User: The target is a beta-hydroxyacyl-ACP dehydratase from Actinomycetes: MTEHHDIRVLLPQRYPLLLVDRVLELVPGESIVTIKAVTGTEPCYAGIPDGAPASRYDYPKSLMIESFGQSAALLWLDGRAPVEDDDTTLMFIGARDYRFTGAARPGDVLRHEVRLESVLADTAFATGRTWAGDRLIATVTTLTATRRPVRAAA

The starting binder is a nanobody: EVQLVESGGGLVQPGGSLRLSCAASGFTLDDGGMYWVRQAPGKGLEWVSEIILAINYKKYPDSVKGRFTISRDNAKNTLYLQMNSLRPEDTAVYYCAKLDFSFGGEIKEYRGQGTLVTVSS

Modelled complex:
């Protein structure tokens, strides 16, 4: 099980965009299982008024995708050089069939199950699922990412 | 339909300031990411600012950090880029852009037609 400090060695993201709390399982070159706790103090909940309906606390889809993508990046970067400053990152360049079938809210723990399908040159293809407890809340058939210098990203 | 329209470019002397606007339609500024990129003559695209809308997280490369500020006005559905202490190397066409994803579909980038900023004496 990888502690949070080890994650920060591999990933360049920091607060409030570091969205993986722990690695539960890692099979090098093959699969990873990670978690991200969703709490009432998340930055995405800033400014929600008192009395707002519970659905206002649905964790944003963009952040679930980011959390899944960071989990895929951990799998891809395992056994490679530590994250350099701003020179290199994984960029998501496509997704096939990213489907949301539920939502997570404060008190839930996202669990990302990611499998590395293939790697061609600097491009990785990953598939996976995201759970909140026993509820499946997202699936992705293919997430495509490539490794590029950050200053060339657009 | 998603549309992004940039404005506010022009000619400015070194050390001057400009504020670019990006009027958005077809979506609200409450989730996803938006960013500014620029293309100097004869160069590729260079990222100059990003905002993660759901958490109001703003990021800048070292080349513009401290001089450029991204912001938004949700009531006007408009993204801004405040550019201060402008230099000749900031001369470029500036584009605002949005990454969007649809249920069961591909990630799609929307980008406006751009606004020209020229910094020269």
């Amino acid at each position: 099980m990888t502690e949070h400090h080890d994650i920060r060695v591999l990933l360049p993201q920091r607060y409030p965009l570091l969205l993986v709390d722990r690695v539960l399982e890692l099979v090098p070159g093959e699969s990873i299982v990670t978690i991200k706790a969703v709490t009432g103090t998340e930055p995405c909940y800033a400014g929600i008024p008192d009395g707002a309906p519970a659905s206002r606390y649905d964790y944003p889809k963009s952040l679930m995708i980011e959390s899944f993508g960071q989990s895929a990046a951990l799998l891809w970067l395992d056994g490679r050089a530590p994250v350099e400053d701003d020179d290199t990152t994984l960029m998501f360049i496509g997704a096939r069939d990213y489907r949301f079938t539920g939502a997570a809210r404060p008190g839930d723990v996202l669990r990302h199950e990611v499998r590395l399908e293939s790697v061609l040159a600097d491009t990785a293809f990953a598939t996976g699922r995201t759970w909140a407890g026993d509820r499946l809340i997202a699936t992705v058939t293919t997430l495509t990412a490539t490794r590029r210098p950050v200053r060339a990203a657009a | 339909e998603v549309q992004l329209v940039e404005s506010g470019g022009g000619l400015v002397q070194p050390g001057g300031s400009l504020r670019l606007s990006c009027a958005a339609s077809g979506f609200t500024l409450d989730d996803g990411g938006m960013y500014w990129v620029r293309q100097a003559p004869g160069k590729g695209l260079e990222w100059v600012s990003e905002i993660i809308l759901a958490i109001n997280y703003k990021k800048y490369p070292d080349s513009v950090k401290g001089r450029f500020t991204i912001s938004r006005d949700n009531a006007k559905n408009t993204l801004y880029l405040q550019m201060n202490s402008l230099r000749p190397e900031d001369t470029a066409v500036y584009y605002c852009a949005k990454l969007d994803f649809s249920f069961g579909g591909e990630i799609k980038e929307y980008r406006g037609q751009g606004t020209l900023v020229t910094v020269s004496s």

What is the site like?

Model: On the target, it spans loop residues Y15 to L17, helical residues P43 and C44, a mostly helical stretch from P60 to E66, and a mostly strand segment from F92 to Y98. Numbering runs sequentially along each chain, without an antibody scheme. Every structure and outcome here comes from computation, and none from measurement.

User: The first trial is E106→D in the binder. What happens?

Model: E106 is in CDR3, and its contacts are unknown because the starting design cannot be placed reliably on the target. The substitution brings a predicted gain, so this variant becomes the reference, the best design so far and the basis for the next trial. D106 has no consistent partner in this model, so the contacts do not explain the gain.

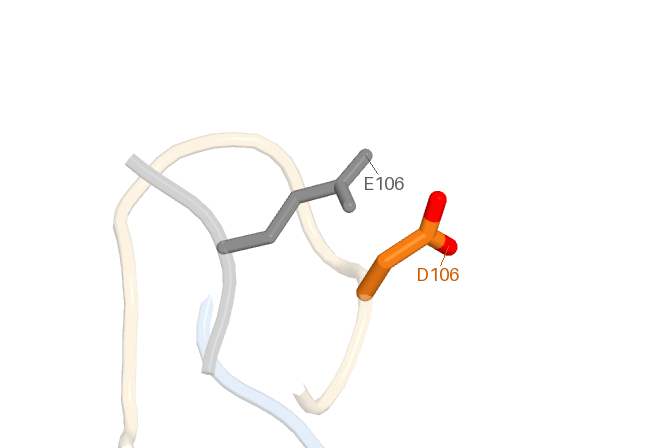
E106→D with no target residue near enough to draw; in the close-ups, old side chains are gray, new ones orange and target residues blue. In every panel, a dashed line is a polar contact in that particular model; a bond that most other predictions lack is treated as absent in the text.

User: What about G32→S?

Model: G32, in CDR1, grazes target S62. Serine causes a large predicted loss, and glycine stays. The variant has no dependable pose to inspect, but the position may lack room for a side chain or need a backbone shape that glycine adopts most easily.

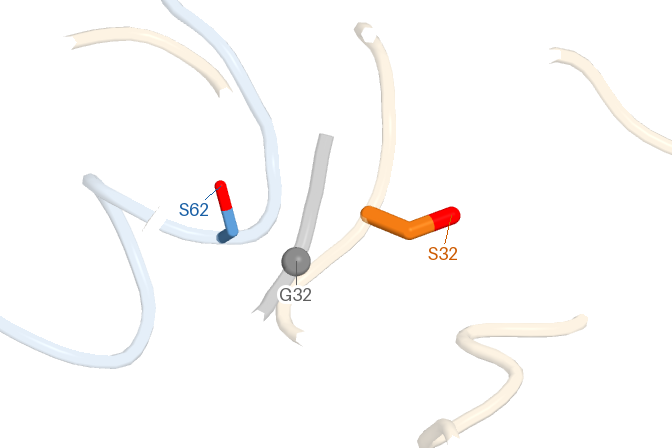
G32→S beside target S62.

User: How does Y57→F + K59→D fare?

Model: Both are in CDR2. Y57 rests against target P16 and L17, while K59 lies near the like charge of target R151. The prediction is essentially unchanged, and neither substitution is kept. F57 retains only the P16 contact, and D59 finds no regular partner. Relief of charge repulsion might offset the reduced packing, or both might matter little; the pair cannot tell us which.

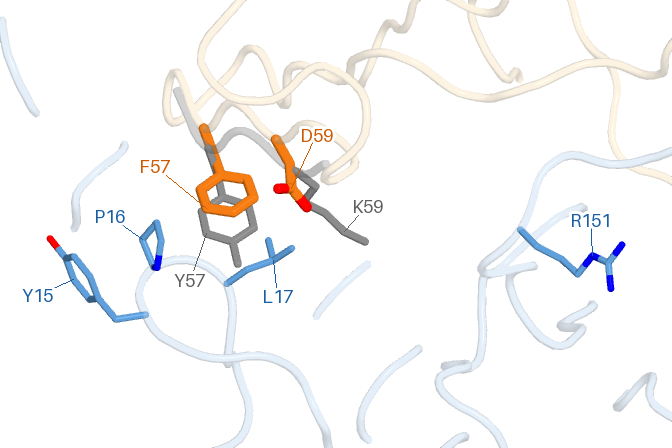
Y57→F + K59→D with target Y15, P16, L17 and R151.

User: And G105→V?

Model: In the current reference, this CDR3 glycine only brushes target A95 and R96. The result is about level, so the reference stands. V105 makes no lasting contact, which suggests that this design depends little on the position.

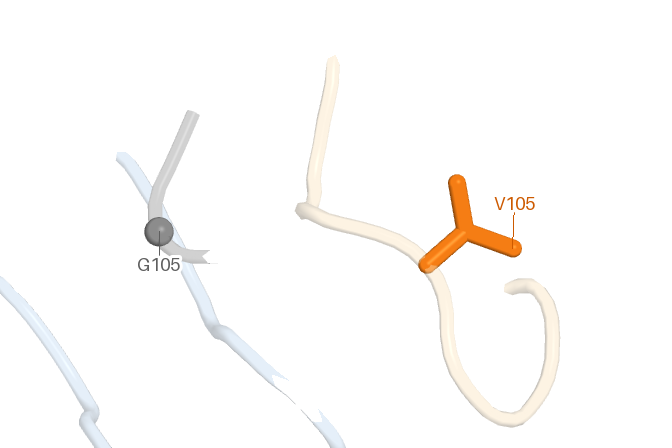
G105→V, with no target residue within drawing range.

User: What does F101→Y do?

Model: F101, also in CDR3, lies against target I65. There is no appreciable predicted gain or loss, and phenylalanine remains. Tyrosine still meets I65 and also reaches target S62. The shared aromatic ring probably does the useful work, with little added by the hydroxyl.

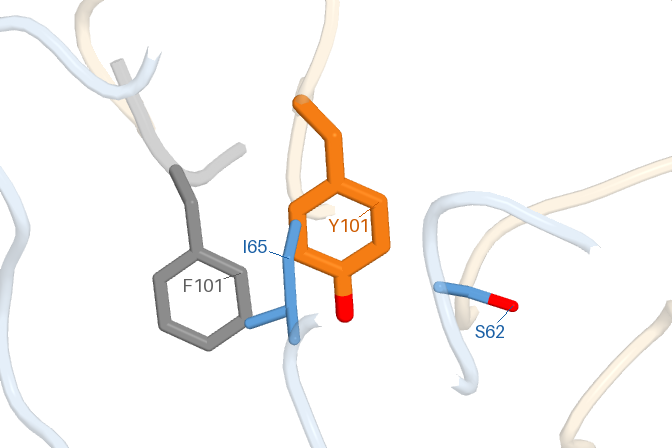
F101→Y near target S62 and I65.

User: What comes of I107→L?

Model: I107 in CDR3 sits against target G94. Leucine gives a predicted gain and joins D106 in the reference. It packs against both G94 and A95, and its backbone hydrogen-bonds to that of A95. Over in CDR1, binder D31 gains packing with target P60 and S62 and a hydrogen bond to the S62 backbone. Leucine branches farther from the main chain than isoleucine, which may let CDR3 lie closer along the target strand and help the rest of the binder settle.

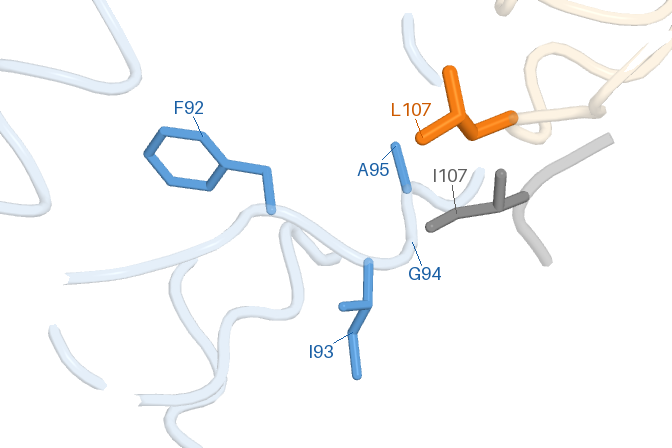
I107→L alongside target F92, I93, G94 and A95.

User: How about G105→A?

Model: With L107 present, G105 forms backbone-to-backbone hydrogen bonds with target D97 and Y98. A large predicted loss follows, and alanine is dropped. A105 only skims target A95, D97 and Y98. Other contacts disappear too: binder F101 on target Y98, binder D31 packing on target S62, and the hydrogen bond from binder D106 to the target D97 backbone.

The larger valine is tolerated in the earlier design, where G105 lacks those backbone bonds. The likely lesson is that once the loop pairs closely with the target, even a methyl group can disturb it.

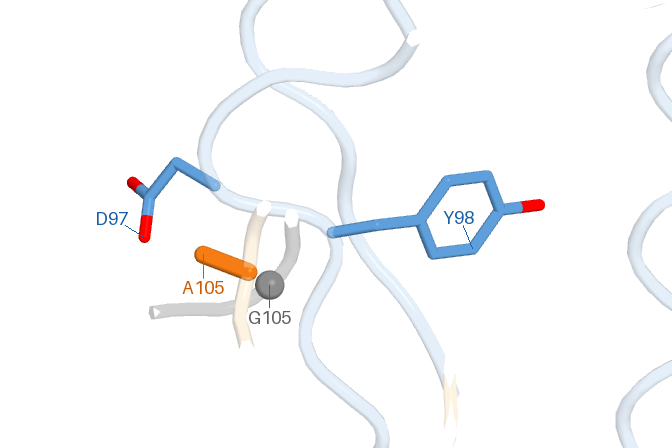
G105→A with target D97 and Y98.

User: What happens with A54→G + G104→Q?

Model: A54 in CDR2 nestles against target P60 and L63, and the backbone of G104 in CDR3 hydrogen-bonds to target R99. Together the substitutions produce a large predicted loss, and neither carries forward. No reliable pose emerges. Removing the alanine methyl could cost packing, and replacing the glycine could strain CDR3, but the blame cannot be assigned to either alone.

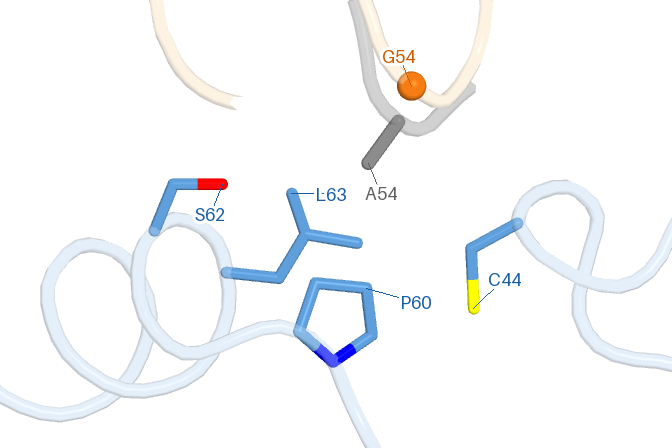
A54→G among target C44, P60, S62 and L63.

User: And G33→N + I52→Y?

Model: G33 in CDR1 has no persistent target contact, and I52 in CDR2 just reaches target L63. This pair yields a predicted gain, and both enter the reference. N33 lightly touches target S62, while Y52 packs against target L17. Binder D31 gives up its packing on S62, and binder G32 loses a backbone hydrogen bond to the same residue. The new hydrophobic contact may outweigh those costs, although the trial does not separate the two substitutions.

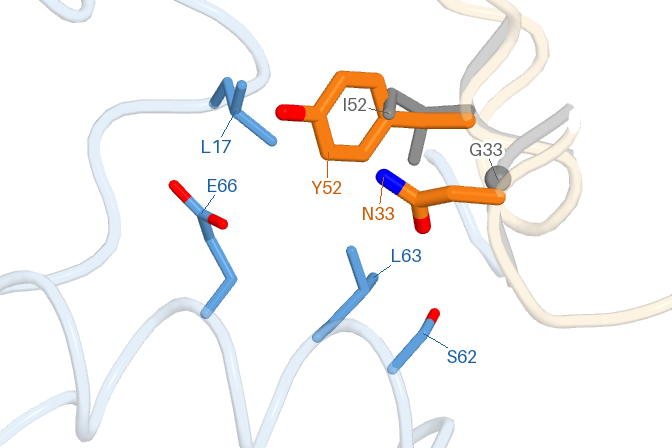
G33→N + I52→Y with target L17, S62, L63 and E66.

User: What is the effect of A54→V?

Model: A54 again starts against target P60 and L63. The outcome is a predicted loss, so alanine stays. Valine touches the same two residues, but binder D31 loses its packing on P60 and its hydrogen bond to the target K61 backbone. The extra bulk plausibly nudges CDR1 out of place, so a substitution can keep its own contacts at a neighbor's expense.

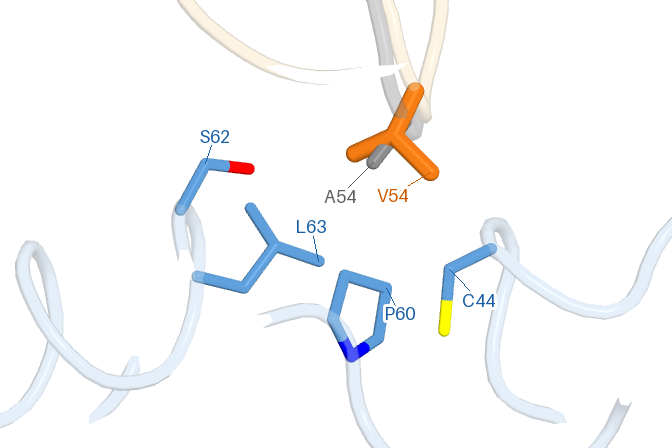
A54→V among target C44, P60, S62 and L63.

User: What about D31→K?

Model: D31 leans on target P60 and hydrogen-bonds to both the K61 backbone and S62. Lysine brings a large predicted loss and is not kept. The binder can no longer be placed with confidence. A short carboxylate is well suited to accepting hydrogen bonds near the start of a helix, and a long, positive side chain probably cannot fill that role.

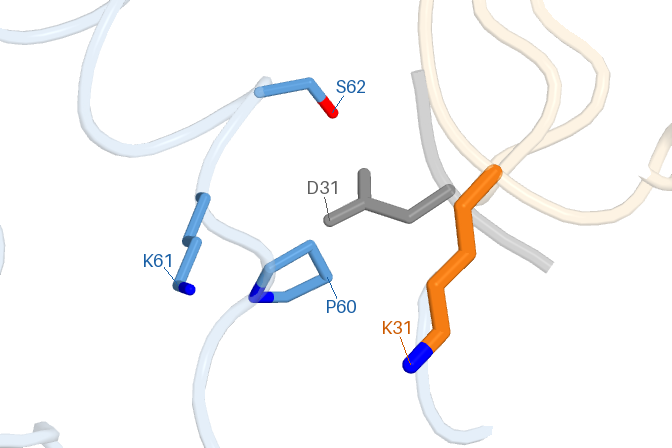
D31→K facing target P60, K61 and S62.

User: How does L107→I compare?

Model: L107 now contacts target F92, G94 and A95, with its backbone bonded to that of A95. Returning to isoleucine gives a predicted loss, and leucine remains. I107 still meets F92 and A95 but lacks the G94 contact and the hydrogen bond, and binder F101 comes off target Y98. This agrees with the opposite swap and supports the idea that branching next to the backbone hinders pairing with the strand.

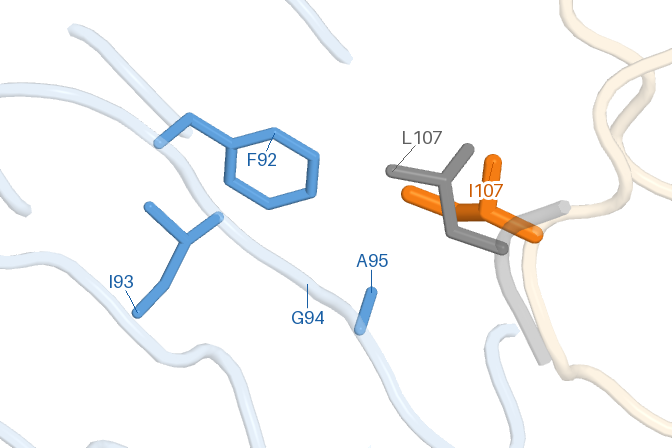
L107→I alongside target F92, I93, G94 and A95.

User: And D31→F?

Model: The aspartate being replaced holds target P60, K61 and S62 as before. The predicted loss is large, leaving the reference as it is. The model finds no convincing pose. An aromatic ring could in principle stack on proline, but it cannot supply the carboxylate's hydrogen bonds and may be too big for the space.

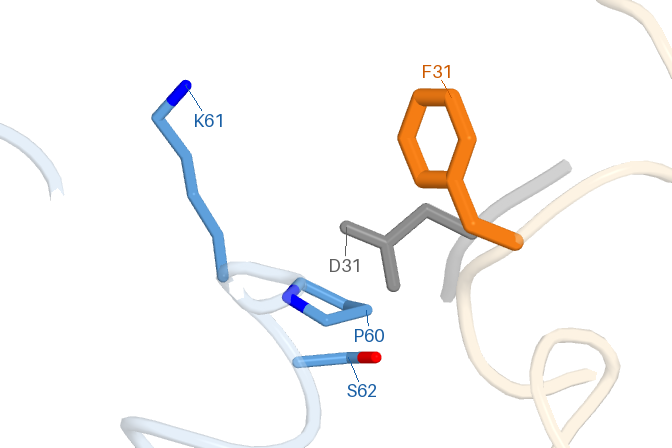
D31→F facing target P60, K61 and S62.

User: What does G32→R do?

Model: G32 still has only a glancing contact with target S62. Arginine leads to a large predicted loss and is set aside. It finds no stable partner, and the pose shifts. Binder D31 loses its P60 packing and its existing hydrogen bonds to target K61 and S62. New bonds from the binder backbone, D31 to target S62 and G104 to target R99, evidently do not compensate. Since small serine also fares badly, the position probably needs glycine's compactness or flexibility.

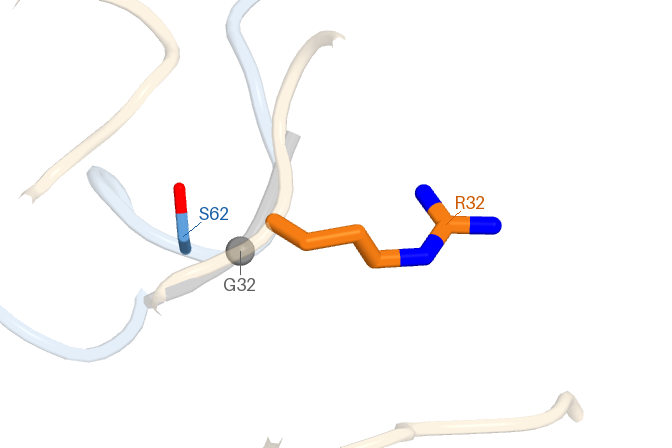
G32→R beside target S62.

User: How does D31→T turn out?

Model: D31 begins with the same P60 packing and hydrogen bonds to target K61 and S62. Threonine shows a large predicted loss, so aspartate is retained. T31 has no sustained target contact, and binder D106 loses its packing against target R96. Taken with lysine and phenylalanine, this suggests that the site favors aspartate's particular charge and shape, and that being small and polar is not enough.

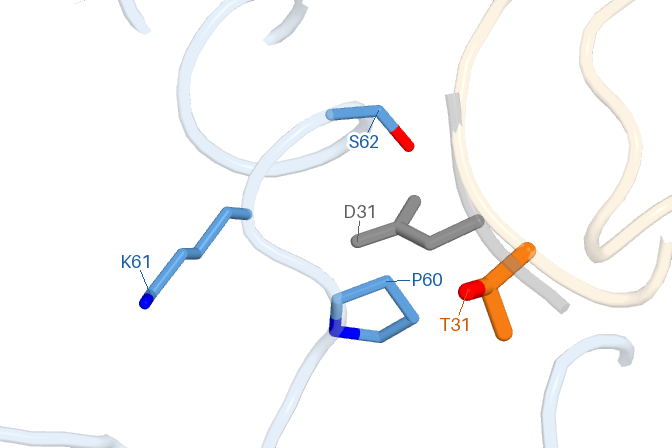
D31→T facing target P60, K61 and S62.

User: What about Y52→M?

Model: Y52 rests on target L17. The prediction hardly moves, and the reference keeps tyrosine. Methionine packs against L17 as well, so hydrophobic reach seems to matter more here than a ring or a hydroxyl.

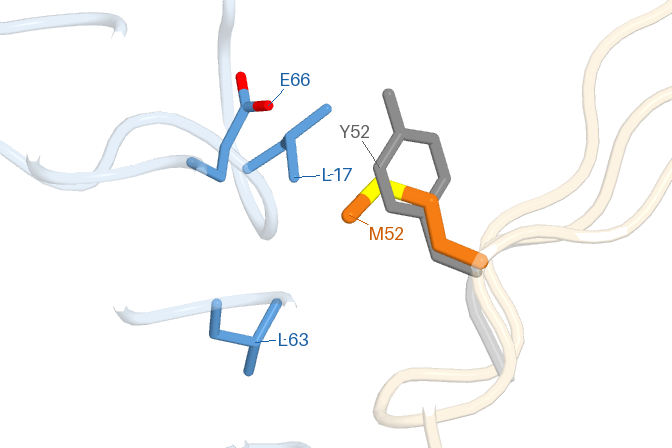
Y52→M with target L17, L63 and E66.

User: Which design is best overall?

Model: It carries G33→N + I52→Y + E106→D + I107→L: EVQLVESGGGLVQPGGSLRLSCAASGFTLDDGNMYWVRQAPGKGLEWVSEIYLAINYKKYPDSVKGRFTISRDNAKNTLYLQMNSLRPEDTAVYYCAKLDFSFGGDLKEYRGQGTLVTVSS

It shows a large predicted gain over the start, with moderate confidence in the modelled interface.

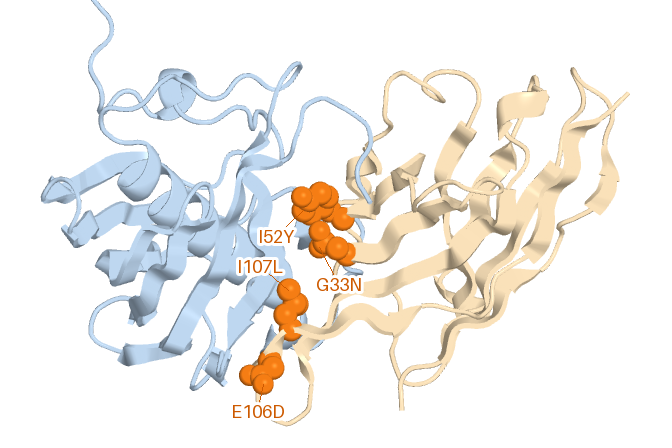
The whole final complex, with the target pale blue, the binder pale orange and side chains that differ from the start as orange spheres.

User: What does this target want from a binder?

Model: The predictions favor three areas of contact. In CDR1, they favor aspartate at 31, engaging target P60 to S62, with glycine beside it at 32.

In CDR2, they favor a hydrophobic surface. Tyrosine or methionine at 52 reaches target L17, and a small alanine at 54 fits against P60 and L63. An aromatic ring at 57 covers target P16. Binder I55 contacts target P16, P43, C44 and L63, and framework L45 meets target A154, though no trial tests either.

In CDR3, they favor close backbone pairing, with glycine at 105 bonded to target D97 and Y98 and leucine at 107 bonded to target A95. Alongside, binder D106 contacts target R96 and the D97 backbone, and the ring of binder F101 lies on target I65 and Y98.

They disfavor replacing D31, adding a side chain at 32 or at a closely paired 105, enlarging 54 to valine, and branching near the backbone at 107.